Side-chain edits in a minibinder for the PARP4 VIT domain

An exposed β-strand edge poses a mixed chemical problem: its backbone needs hydrogen-bond partners, while its hydrophobic side chains need covering without stranding nearby charges. A 73-residue minibinder met such a site on the VIT domain of human protein mono-ADP-ribosyltransferase PARP4, mainly through its second strand and second helix. Every structure and binding outcome here came from computation, not experiment.

Target sequence: SSTKAGLQDASGNLVPLEDVHIKGRIIDTVAQVIVFQTYTNKSHVPIEAKYIFPLDDKAAVCGFEAFINGKHIVGEIKEKEEAQQEYLEAVTQGHGAYLMSQDAPDVFTVSVGNLPPKAKVLIKITYIT

Starting binder, the initial working design: EVERVELDLDFMSPEEILEKVARVVREYLRRGGAREVELDVKAKKNAVEVLLLALRLVRAIREILREARRRRR

The first mutant was Y28G/L55Y/R62Q. On the binder's helices, Tyr28 had touched target Ile26 and Asp28, Leu55 had met Pro54, and Arg62 had met Thr129. With these edits, predicted recognition continued about unaltered. The pose shifted: Gly28 lost contact, Tyr55 reached target Leu55 and Asp56, and Gln62 hydrogen-bonded to Thr29 and Thr129. New bonds from binder Arg35 to Asp28 may have offset the missing ring.

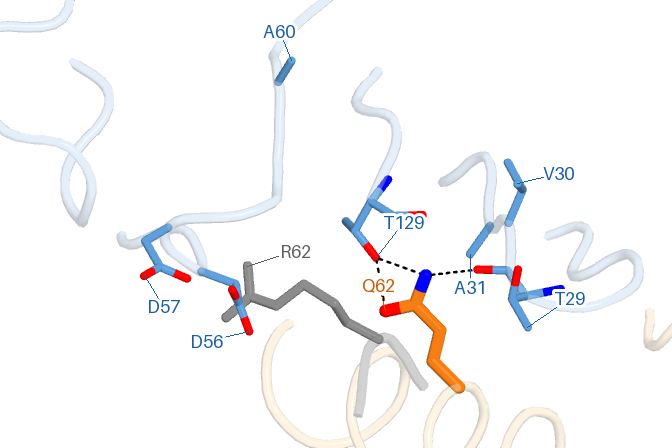
R62Q near target Thr29, Ala31 and Thr129, with the old side chain gray, the new one orange and target residues blue. Each close-up shows one of several predicted models, with close polar atoms joined by dashes; the description keeps to bonds found in a majority of the models.

L65F replaced a second-helix leucine lying against target Thr29, Val30 and Ala31. Modelled engagement remained roughly steady. In a shifted pose, the ring settled on target Ile26 and Asp28 while binder Val25 and Tyr28 left Ile26, apparently trading one contact for another.

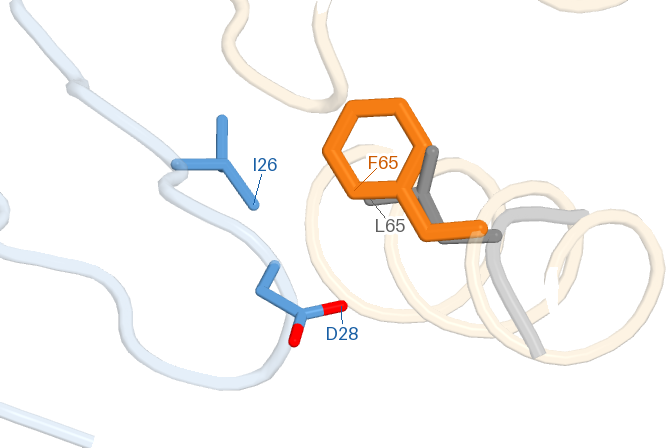
L65F by target Ile26 and Asp28, with the old binder laid onto the new pose.

L51F changed a second-helix leucine that touched target Leu17 and Gln37. With this edit, binding was expected to be comparable. The phenylalanine kept Gln37 and reached Ala5, Phe53 and Pro54, but leaving Leu17 may have cancelled any benefit.

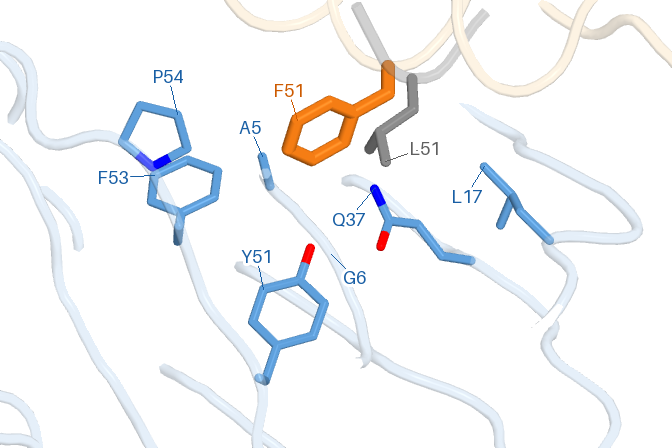
L51F among target Ala5, Leu17, Gln37, Phe53 and Pro54.

F11D/Y28R/V48A altered a loop phenylalanine without steady contacts, the tyrosine on target Ile26 and Asp28, and a second-helix valine grazing Leu14 and Leu17. The mutant showed essentially unchanged predicted binding. None of the new residues held a contact, again suggesting that binder Tyr28 was dispensable.

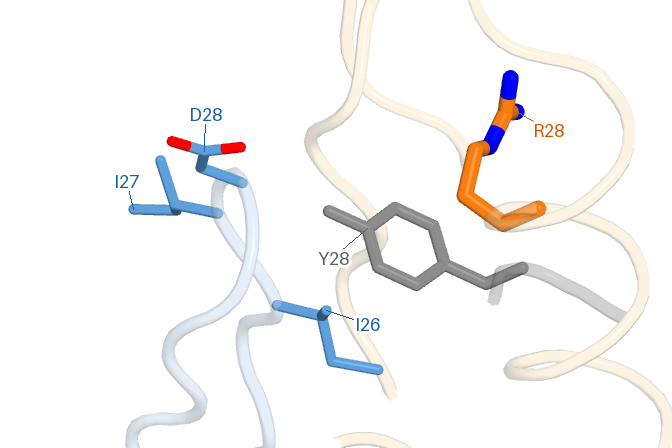
Y28R beside target Ile26, Ile27 and Asp28.

A54I enlarged a second-helix alanine facing target Ile22 and Val35. It left computed affinity about as it was. Isoleucine touched Val20 and Val35, but the binder's strand pairing rearranged, losing its bond to target Gly24. The added bulk may have bought packing at the backbone's expense.

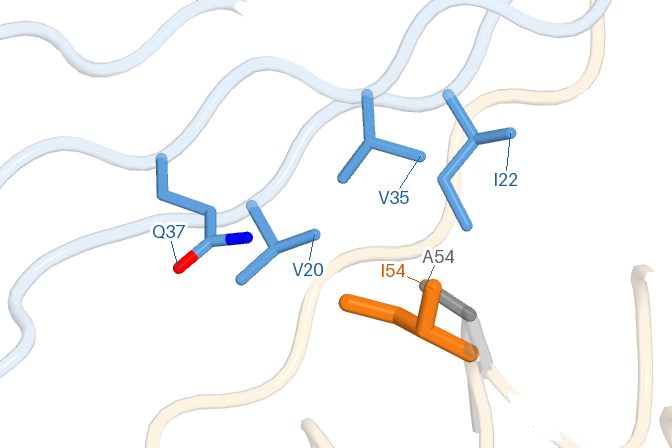
A54I with target Val20, Ile22, Val35 and Gln37.

V41I lengthened a strand valine that both packed against target Ile22 and paired with its backbone. The prediction was a slight improvement, and this mutant replaced the starting binder as the working design. Isoleucine kept both interactions, and binder Val37 gained contact with target Ile26. The extra carbon plausibly improved the fit while preserving the β-branching that suits strands.

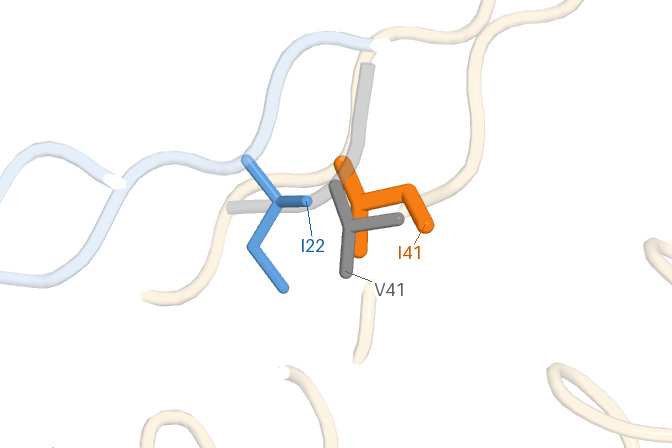
V41I against target Ile22.

E38L replaced a strand glutamate that only brushed target Gly24 and Arg25. Once the edit was made, predicted recognition improved, and it was kept. Leucine lay against Arg25, although binder Tyr28 and Glu36 lost contact with Ile27. Arginine has a hydrocarbon stem beneath its charged tip, and covering that stem probably helped more than a poorly engaged carboxylate had.

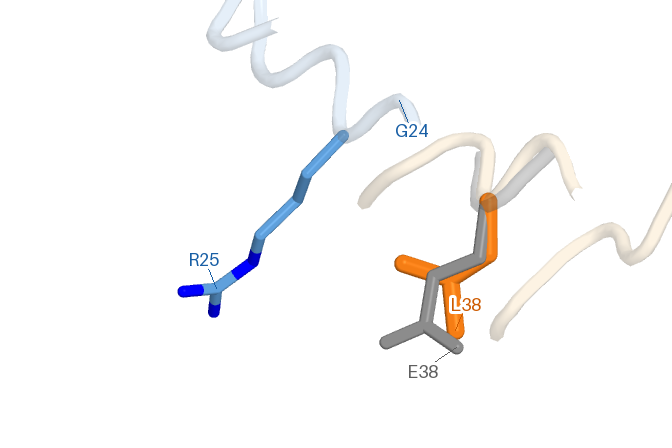
E38L next to target Gly24 and Arg25.

L38W/R59M/R66E changed that leucine on target Arg25 and two second-helix arginines: Arg59, which skimmed target Asp56, and Arg66, which had no stable partner. Modelled engagement faded, and the edits were dropped. Trp38 still touched Arg25 and Met59 met Asp56 and Lys58, but binder Glu36 lost its salt bridge to Arg25. Crowding by tryptophan or loss of positive charge near the target's acidic loop could have been responsible.

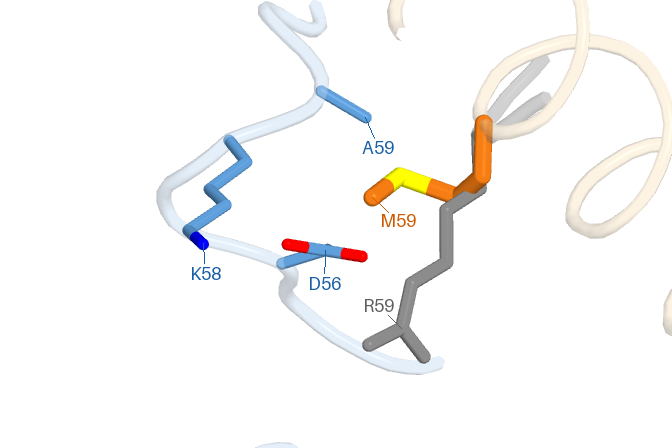
R59M near target Asp56, Lys58 and Ala59.

Next came A22K/L39I/V48R. In the binder, first-helix Ala22 had no steady contact, strand Leu39 paired with and packed against target Gly24, and Val48 grazed Leu17. With all three edits, binding was expected to be slightly better, and they entered the working design. Lys22 stayed free, Ile39 kept the backbone bond, and Arg48 touched target Leu14 and hydrogen-bonded to the Ala5 backbone. Arginine's reach was a plausible cause, though it was not tested alone.

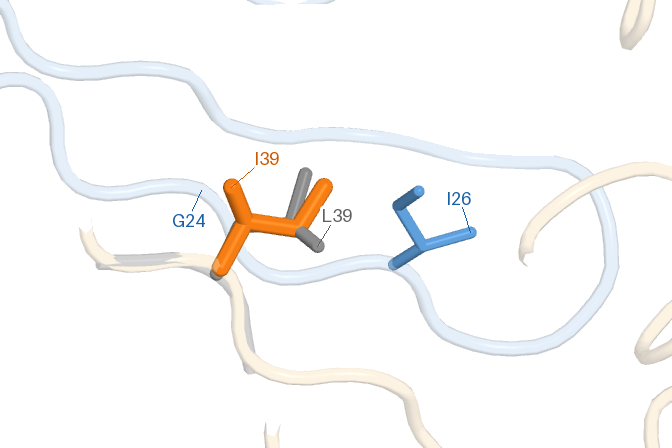
L39I with target Gly24 and Ile26.

E36Q neutralized the strand glutamate salt-bridged to target Arg25. This mutant showed about the same computed binding and was not retained. Glutamine hydrogen-bonded to Arg25, suggesting that a neutral polar partner could suffice.

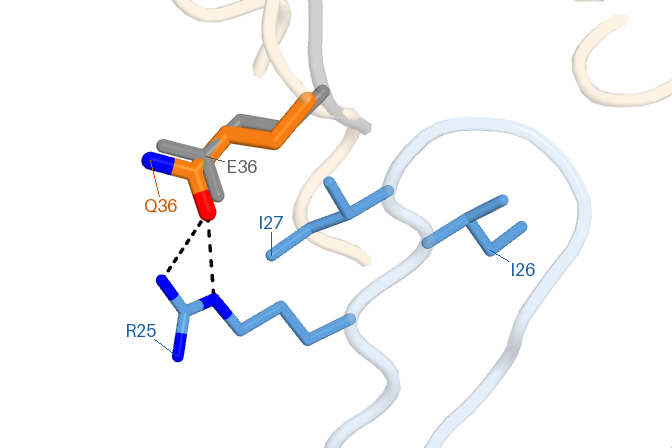
E36Q alongside target Arg25, Ile26 and Ile27.

V50L/L55P/R62A edited the second helix, where Val50 had touched target Val20 and Ile22, Leu55 had met Pro54, and Arg62 had met Thr129. The combination improved predicted affinity and was carried forward. Leu50 kept the valine's partners, Pro55 only skimmed Pro54, and Ala62 still touched Thr129. Leucine may have filled the hydrophobic patch better, but no edit was isolated. The contacts did not explain why proline, usually a helix breaker, was tolerated.

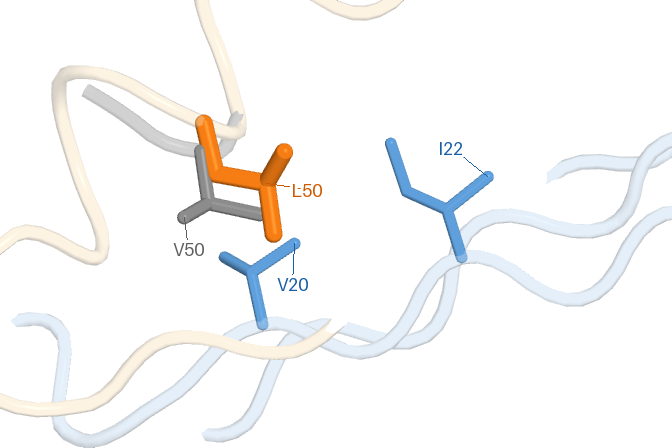
V50L facing target Val20 and Ile22.

A47L enlarged a second-helix alanine resting on target Leu17, Asp19 and Val20. The predicted result was a wash, so alanine stayed. Leucine also reached Glu18, but binder Ala43 lost its backbone bond to Val20, perhaps another exchange of strand pairing for bulk.

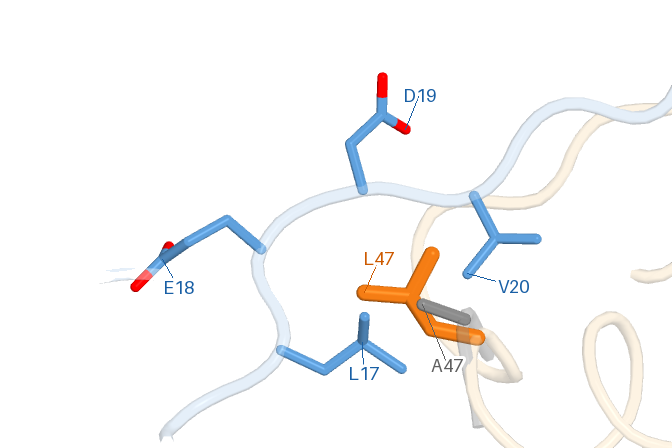
A47L by target Leu17, Glu18, Asp19 and Val20.

R72Y replaced an arginine near the binder's C-terminus that formed a salt bridge with target Asp28. After this edit, modelled recognition continued much as before, and the working design stood. Tyrosine found no lasting contact, so the bridge probably contributed little, as is common for exposed ion pairs.

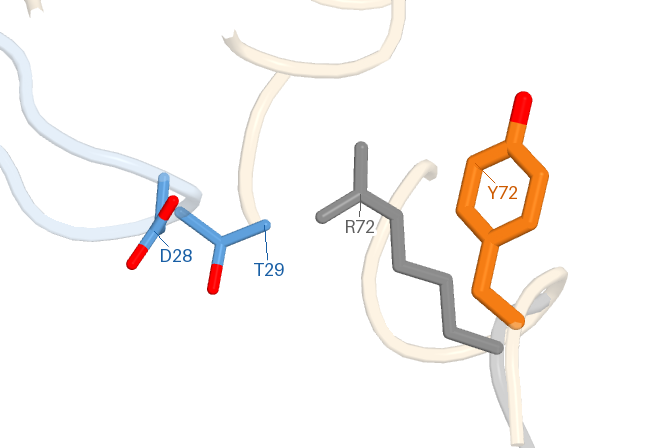
R72Y near target Asp28 and Thr29.

A68H changed a second-helix alanine in marginal contact with target Thr29. Predicted engagement remained about level, and the edit was not kept. Histidine likewise only brushed Thr29, suggesting a peripheral position.

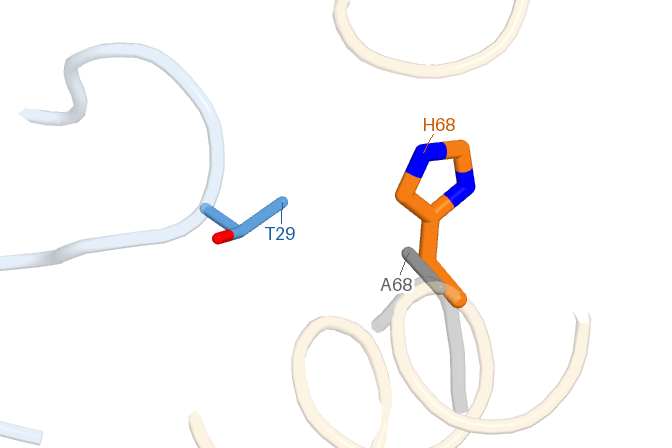
A68H beside target Thr29.

The best design overall carried A22K/E38L/L39I/V41I/V48R/V50L/L55P/R62A. It was predicted to bind far better than the start, with a confidently modelled interface.

Final sequence: EVERVELDLDFMSPEEILEKVKRVVREYLRRGGAREVLIDIKAKKNARELLLLAPRLVRAIAEILREARRRRR

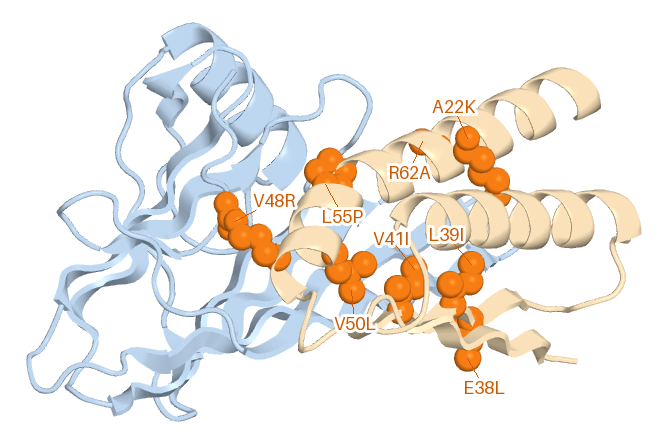
The final complex, with the target pale blue, the binder pale orange and side chains that differ from the start as orange spheres.

The predictions favored a binder strand whose positions 37, 39, 41 and 43 paired with the backbone of target Ile26, Gly24, Ile22 and Val20. Along it, they preferred isoleucine at 41 and leucine at 38, against target Arg25, with either glutamate or glutamine at 36 as that arginine's polar partner. On the second helix, hydrophobic Leu50, Leu51, Val58 and Leu65 covered the adjoining target surface, while Arg48 reached the backbone near the target's N-terminus. Support for Leu50 and Arg48 came only from combined edits.

Extra bulk at binder positions 47 and 54 disturbed strand pairing without predicted gain, and aromatic rings at 51, 65, 68 and 72 offered no advantage. The change to avoid, by these predictions, was tryptophan at 38 combined with replacing Arg59 by methionine and Arg66 by glutamate.